Shaping a minibinder for a bacterial HNH nuclease domain-containing protein

The target, a bacterial HNH nuclease domain-containing protein: MARYQSTKRDGTAFDAATIEAVWQKGTPEPGYSSFRKDVCGASMSRDKYGKPEKWGWEVDHTKPVTQGGTDDLSNLRPLHWENNRAKGDSYPDSAWTCKVRS

The starting binder, 92 residues long: MISLTLAVAREAVKVVKRYDEGLSPEDLEDYGFALDEELRRQNINEDVEEVVDIIADFLRNVEDVDPQVRRVLRRIPRREFVEVVRRALREA

Here is the predicted structure of the unmutated complex.
Amino acid sequence: MARYQSTKRDGTAFDAATIEAVWQKGTPEPGYSSFRKDVCGASMSRDKYGKPEKWGWEVDHTKPVTQGGTDDLSNLRPLHWENNRAKGDSYPDSAWTCKVRS
Amino acid sequence: MISLTLAVAREAVKVVKRYDEGLSPEDLEDYGFALDEELRRQNINEDVEEVVDIIADFLRNVEDVDPQVRRVLRRIPRREFVEVVRRALREA
Repeated sequence: MARYQSTKRDGTAFDAATIEAVWQKGTPEPGYSSFRKDVCGASMSRDKYGKPEKWGWEVDHTKPVTQGGTDDLSNLRPLHWENNRAKGDSYPDSAWTCKVRS
Repeated sequence: MISLTLAVAREAVKVVKRYDEGLSPEDLEDYGFALDEELRRQNINEDVEEVVDIIADFLRNVEDVDPQVRRVLRRIPRREFVEVVRRALREA
């Protein structure tokens, strides 16, 4: 059974400080301070965390929890919510294909 | 120098803000980004005079904006958006 997306290993929500630190890892959009791009080049809006909307995004475990990935910031990144669904628990990144790009 | 689509988005945001100075900065930036993203998709070029009305209509009707912004867009005369496009062309 798949675990809930965008939660810590124990199933609880990430705290705001972690969410902000993860947001900062996105690639900035020139001219739009509240927008960044995920690893696929998909646009995300800072205020759309956890929302299944056009620019919605989630915290992604690069190495999935189901494969032993940790909650360390080094294993976390921002991902457009549709790309996160496409990824599921796939690892490494060559095992899945981006759904949304720039 | 900035891209034409960014120039259009910035000028459009200024007009919208003038009509309701209480709009949140976040909603205004979302509007600007939605415009820029779609204008890039449409591959707008420097022959904007031939498509000014099409772009102006689009600036008024862009999808995925906060309802407060959409309400303001409905109050803005179409000619304001025509001038947005022309100002952006002069600045790009």

The binder lays its second helix across a patch of target loops and strands, where the aromatic Tyr32, Phe35 and Trp55 lie among serines and charged residues. Every structure and every effect on binding here is a computational judgment, not a measurement. Each step makes substitutions in the template, the best binder so far, and only an improvement replaces it.

Step 1 is Asn45Gly, in a binder loop with no lasting target contact. Does the variant retain, exceed or fall short of the template's binding?

Prediction: It exceeds it, and Gly45 is carried forward. Glycine makes no contact either, but binder Asp30 now packs against target Phe35, while binder Asp64 loses its salt bridge to target Lys54. Glycine may let the loop turn more easily.

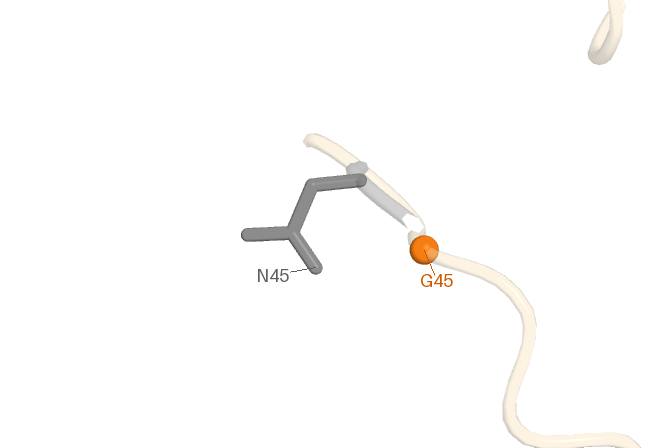
Asn45Gly, with no target residue near enough to draw; close-ups show old side chains in gray, new ones in orange and target residues in blue. Here and below, any dashes link polar atoms that lie close in one sampled model; only those that persist from model to model count as bonds in the text.

Step 2 is Leu89Val, in the binder's fifth helix, where leucine does not engage the target. Should it be avoided?

Prediction: Not necessarily; it is neutral, and the template stands. The smaller valine also stays off the interface.

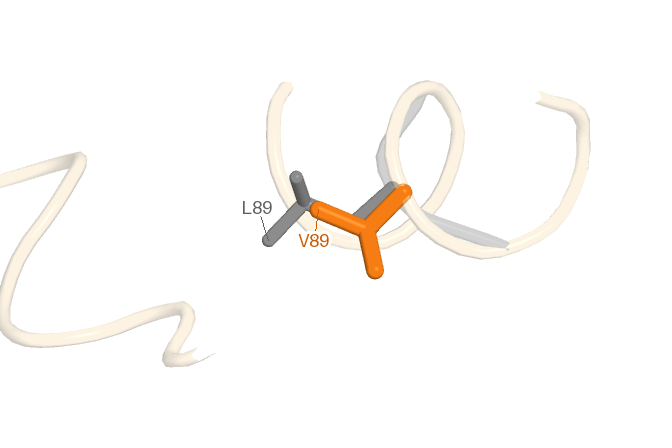
Leu89Val, with no target residue close enough to show.

Step 3 is Arg10Pro, in the binder's first helix, where arginine grazes target Gly31. Does it raise, lower or preserve binding?

Prediction: It lowers it, so Arg10 stays. Proline only brushes target Tyr32, and binder Leu6 stops packing on that ring. Lacking a backbone NH, proline probably distorts the helix that positions Leu6.

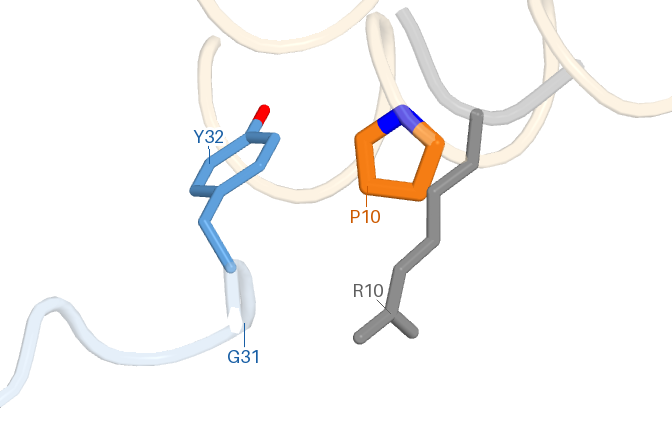
Arg10Pro beside target Gly31 and Tyr32.

Step 4 combines Phe33His, Val62Ile and Arg87Glu. Binder Phe33, in the second helix, packs against target Glu29, Tyr32, Phe35, Ser43 and Trp55; the other two, in a loop and the fifth helix, have no steady contact. Should this set go into affinity maturation?

Prediction: Yes; it seems to boost binding, and all three join the template. His33 keeps most of the packing and adds hydrogen bonds to target Glu29 and Ser43, while binder Glu37 gains one to target Trp55. A polar ring plausibly suits this partly polar spot, though its share of the gain cannot be separated.

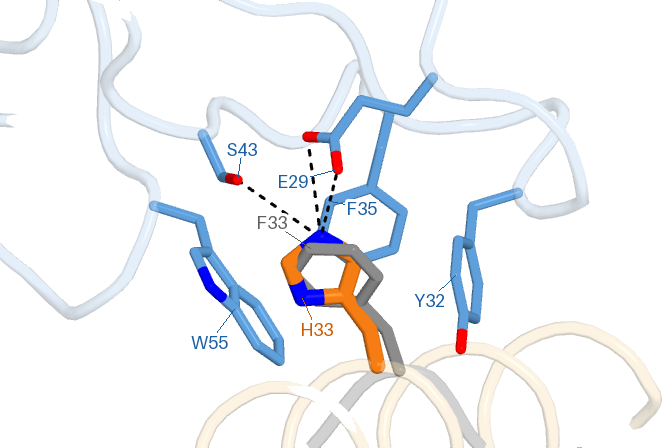
Phe33His among target Glu29, Tyr32, Phe35, Ser43 and Trp55.

Step 5 pairs Leu6Phe with Ala34Val. Binder Leu6 rests on target Gly31 and Tyr32, and binder Ala34, in the second helix, on target Trp55. If we swap these in, does the binder hold on any differently?

Prediction: Yes, it loses much of its hold, and both are dropped. The new side chains touch the same partners, so the contacts do not explain the loss. Extra bulk at either position may fit poorly, and valine is less at home in a helix than alanine.

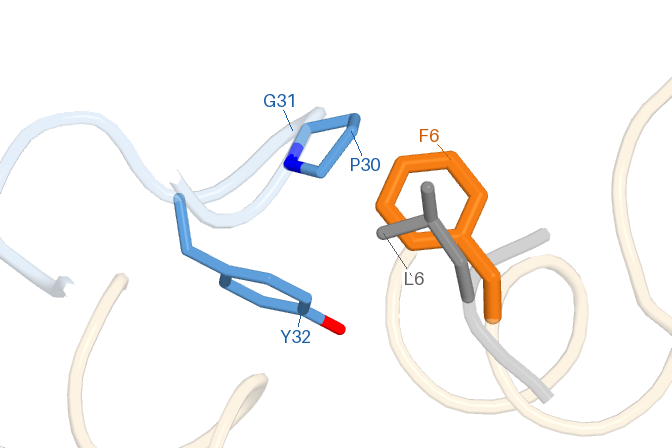
Leu6Phe next to target Pro30, Gly31 and Tyr32.

Step 6 is Tyr31Phe, at a position in the binder's second helix that makes no steady target contact. Does the variant match, surpass or trail the template?

Prediction: It surpasses it, and Phe31 is adopted. The ring still does not engage the target, although binder Asp64 now packs on target Lys54. Removing the hydroxyl may help the binder's own packing.

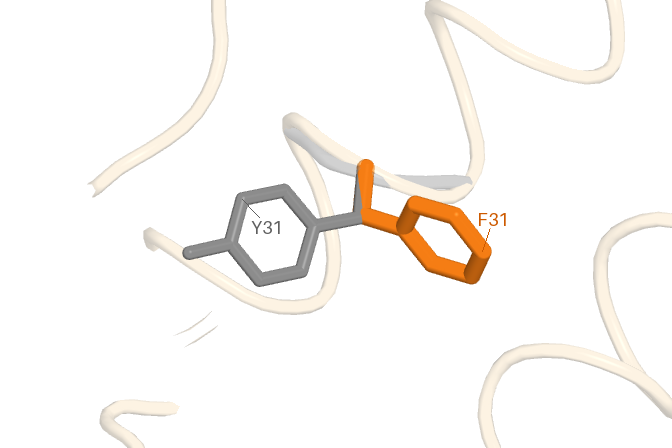
Tyr31Phe, with no target residue within drawing range.

Step 7 brings Ser3Pro in a loop, Gln42Arg in the second helix and Pro67Ala in the fourth. None of these binder positions has a lasting target contact. Should the trio be avoided?

Prediction: Not necessarily; binding is about the same, and the template is unchanged. The replacements stay clear of the target too.

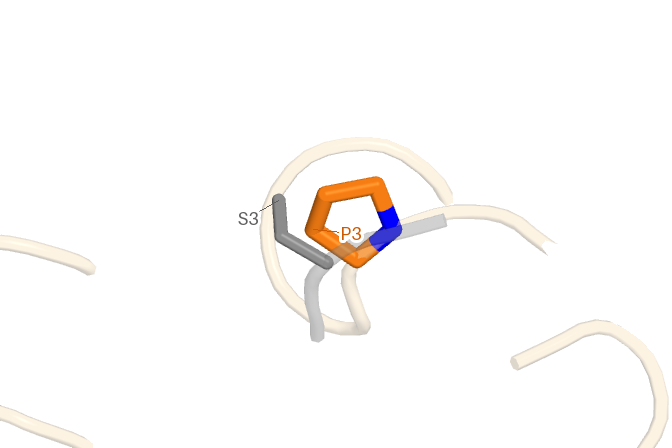
Ser3Pro, with no target residue nearby to draw.

Step 8 pairs Glu29Arg with Ala34Thr. Binder Glu29, in the second helix, packs on target Tyr32 and Phe35 and hydrogen bonds to the backbone of Ser33 and Ser34 and to the Ser34 side chain. Binder Ala34 lies against target Trp55. Does binding rise, fall or hold?

Prediction: It falls sharply, and neither is kept. Arg29 gains a salt bridge to target Asp47 but gives up the backbone bonds and the Tyr32 packing. Thr34 only skims target Lys54 and Trp55, and binder His33 loses its bond to target Ser43. Backbone NH groups need an acceptor, which arginine's side chain lacks, though threonine may share the blame.

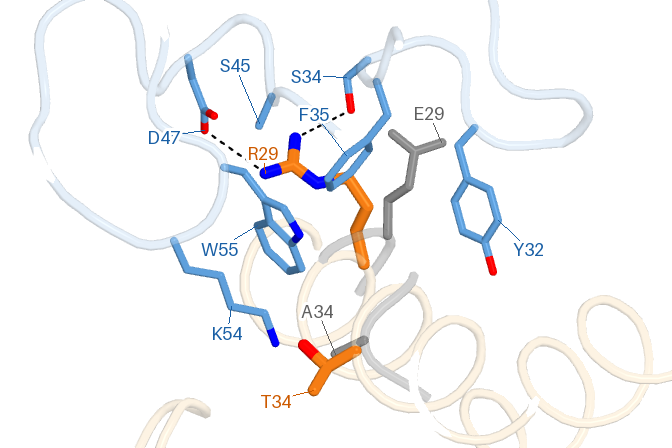
Glu29Arg and Ala34Thr with target Tyr32, Ser34, Phe35, Asp47, Lys54 and Trp55.

Step 9 pairs Glu26Asn with Arg70Ile. Binder Glu26, early in the second helix, grazes target Asp47; binder Arg70, in the fourth, has no steady contact. Do these belong in affinity maturation?

Prediction: Yes; they seem to strengthen binding, and both are carried forward. Asn26 only lightly touches target Ser34 and Asp47, Ile70 stays off the interface, and binder Glu37 loses its bond to target Trp55. Removing a negative charge beside Asp47 may relieve repulsion, but this step cannot divide the credit.

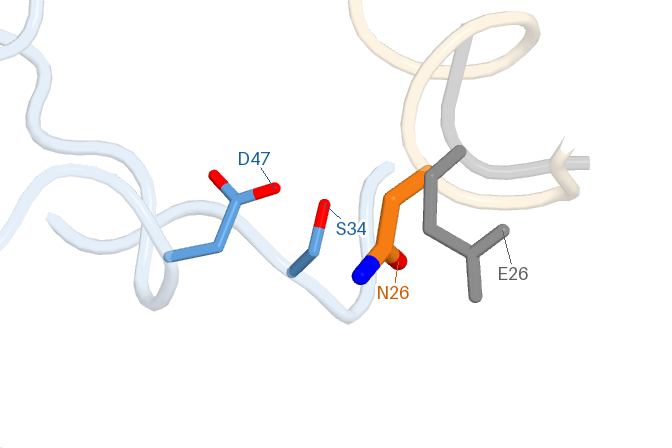
Glu26Asn near target Ser34 and Asp47.

Step 10 is Asp64Trp, in a binder loop where aspartate packs on target Lys54 and forms a salt bridge with it. With this swap, does the binder's grip change?

Prediction: Yes, it weakens, so Asp64 stays. Tryptophan packs on target Lys54 and Trp55, and binder His33 and Glu37 also pick up contacts with Trp55. The added contacts do not account for the result; a large ring may be awkward in this loop.

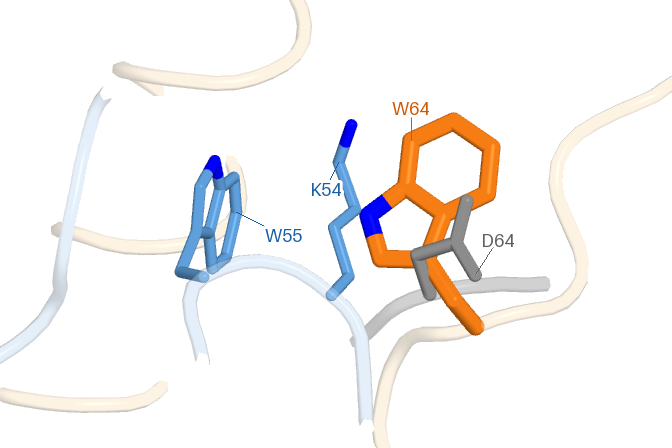
Asp64Trp against target Lys54 and Trp55.

Step 11 is Glu29Thr alone, replacing the binder carboxylate that bonds to target Ser33 and Ser34 between contacts with Tyr32 and Phe35. Does the variant retain, exceed or fall short of the template's binding?

Prediction: It falls far short and is discarded. Threonine keeps only the packing on target Phe35. Its short, branched side chain probably cannot reproduce a carboxylate's hydrogen bonds to the serine loop.

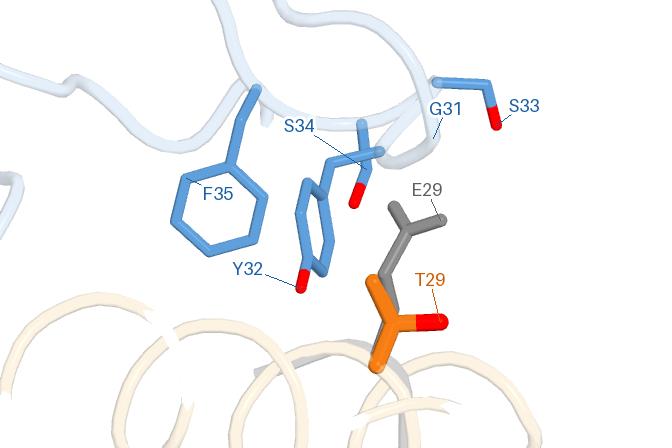
Glu29Thr facing the target stretch from Gly31 to Phe35.

Step 12 pairs Glu21Pro, in a binder loop, with Gln68Arg, in the fourth helix. Neither original residue engages the target. Should we avoid them?

Prediction: Not necessarily; they are neutral, and the template remains. Neither gains a contact, and a loop often accommodates proline more readily than a helix does.

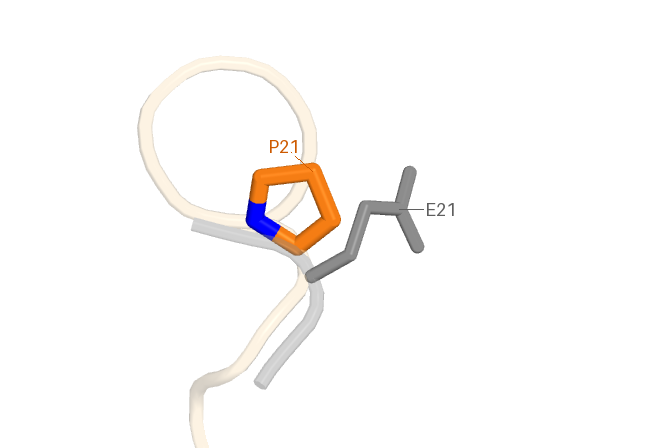
Glu21Pro, with no target residue close enough to appear.

Step 13 pairs Glu29Asp with Asp64Ser. Binder Glu29 holds the target from Tyr32 to Phe35, and binder Asp64 pairs with target Lys54. Is binding raised, lowered or preserved?

Prediction: It is raised, and both enter the template. Asp29 keeps the hydrogen bonds and adds packing on target Ser34, while Ser64 gives up the salt bridge. Binder Asn26 now packs on target Ser34 and bonds to Ser45 and the Asp47 backbone. The shorter acid may draw this end of the helix closer, though both substitutions could contribute.

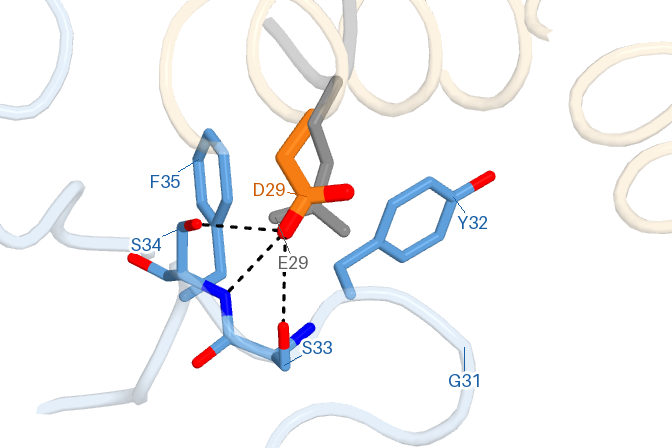
Glu29Asp alongside target Gly31, Tyr32, Ser33, Ser34 and Phe35.

Step 14 is Glu37Asp, in the binder's second helix, where glutamate forms a salt bridge with target Lys54. Should it go into affinity maturation?

Prediction: It is optional; binding seems unaffected, and Glu37 stays. Aspartate only brushes target Lys54 and Trp55, while binder His33 gains packing on Trp55. Either that compensates or the salt bridge contributes little.

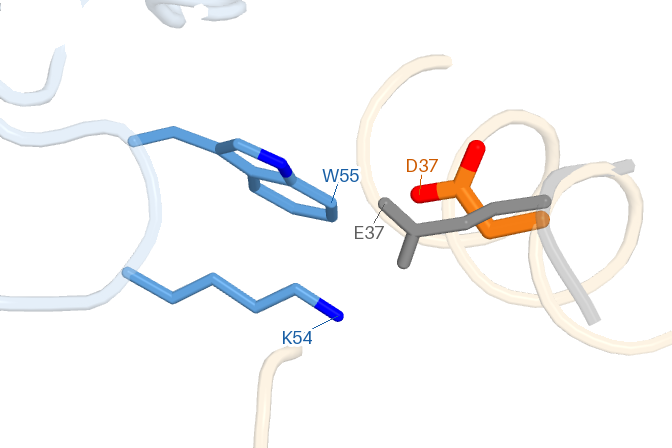
Glu37Asp near target Lys54 and Trp55.

Step 15 combines Ala9Pro, Asp29His and His33Tyr. Binder Ala9, in the first helix, grazes target Tyr32; Asp29 bonds to the target's serine loop; and His33 bonds to target Glu29 and Ser43. Does this variant hold the target any differently?

Prediction: Yes, its hold is far weaker, and all three are dropped. The binder has no reliable modelled placement, so new contacts cannot be read. A proline within a helix, the lost carboxylate and a larger ring are all possible causes.

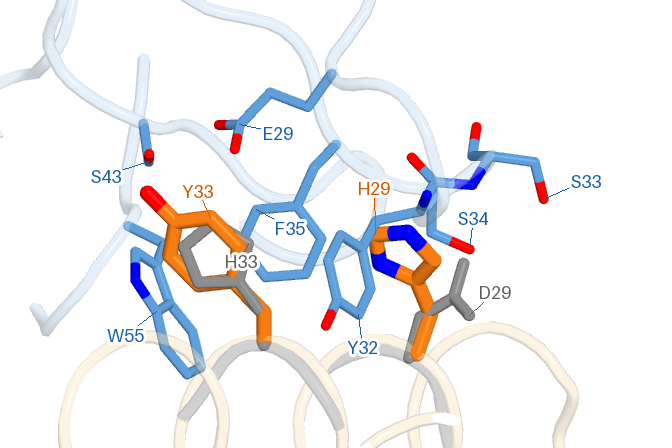
Asp29His and His33Tyr laid onto the earlier design's pose, with target Glu29, Tyr32, Ser33, Ser34, Phe35, Ser43 and Trp55.

Step 16 is Asp29Glu, with Ser64 left in place. Binder Asp29 packs on target Tyr32, Ser34 and Phe35 and bonds to Ser33 and Ser34. Does the variant match, surpass or trail the template?

Prediction: It trails it, so Asp29 stays. Glutamate makes the same hydrogen bonds, but binder Asn26 loses its packing on target Ser34 and its bonds to Ser45 and Asp47. This isolates the benefit of aspartate, whose shorter reach probably lets Asn26 settle onto the target.

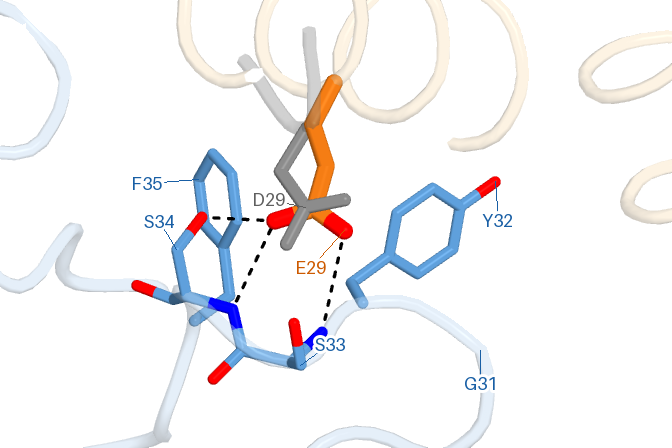
Asp29Glu beside the target segment from Gly31 to Phe35.

Step 17 is Asn26Glu. Binder Asn26 packs on target Ser34 and Asp47 and hydrogen bonds to Ser45 and the Asp47 backbone. Should this substitution be avoided?

Prediction: Yes, binding drops steeply, and Asn26 stays. Glutamate merely grazes target Ser34 and Asp47, and binder Asp29 loses its packing on target Phe35. A short, neutral amide can both donate and accept hydrogen bonds, whereas the longer acid likely fits poorly and repels Asp47.

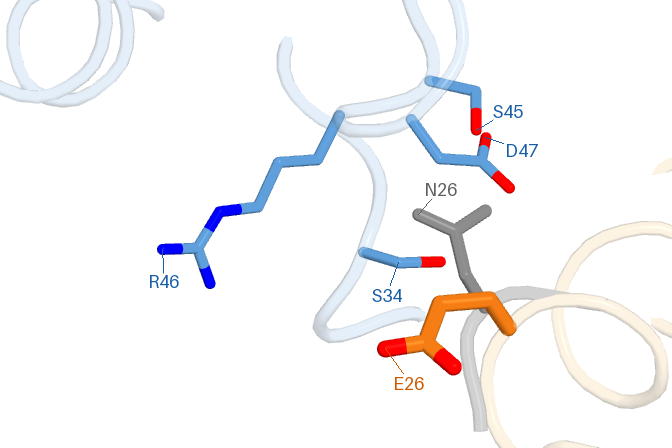
Asn26Glu among target Ser34, Ser45, Arg46 and Asp47.

The best design is the template from step 13, carrying Glu26Asn, Glu29Asp, Tyr31Phe, Phe33His, Asn45Gly, Val62Ile, Asp64Ser, Arg70Ile and Arg87Glu. It has a confidently modelled interface and is predicted to bind far better than the starting binder.

Its sequence: MISLTLAVAREAVKVVKRYDEGLSPNDLDDFGHALDEELRRQNIGEDVEEVVDIIADFLRNIESVDPQVIRVLRRIPRREFVEVVREALREA

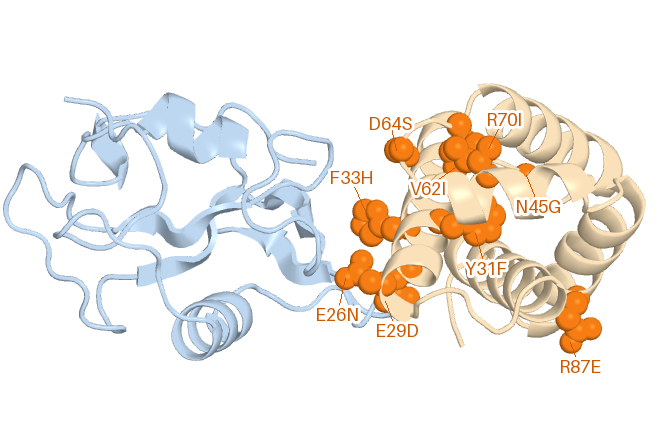
The final complex, with the target in pale blue, the binder in pale orange and side chains that differ from the start as orange spheres.

What does this target want from a binder? The predictions favor short polar side chains along one face of the second helix. Binder position 29 does best with aspartate, bonded to target Ser33 and Ser34, and position 26 with asparagine, bonded to target Ser45 and the Asp47 backbone; the two appear to work together. Histidine at 33, though never introduced alone, combines aromatic packing with bonds to target Glu29 and Ser43.

Around them, binder Leu6, Gly32 and Asp36 meet target Tyr32, and binder Asp30 and Ala34 lie against target Trp55. Salt bridges to target Lys54 look dispensable. Away from the interface, Gly45 and Phe31 are each predicted to help the binder.

The predictions argue against glutamate at binder position 26, a residue without a carboxylate at 29, tryptophan at 64 and proline within the first helix. Bulk at 6 and branching at 34 also deserve caution, although both appear only alongside other substitutions.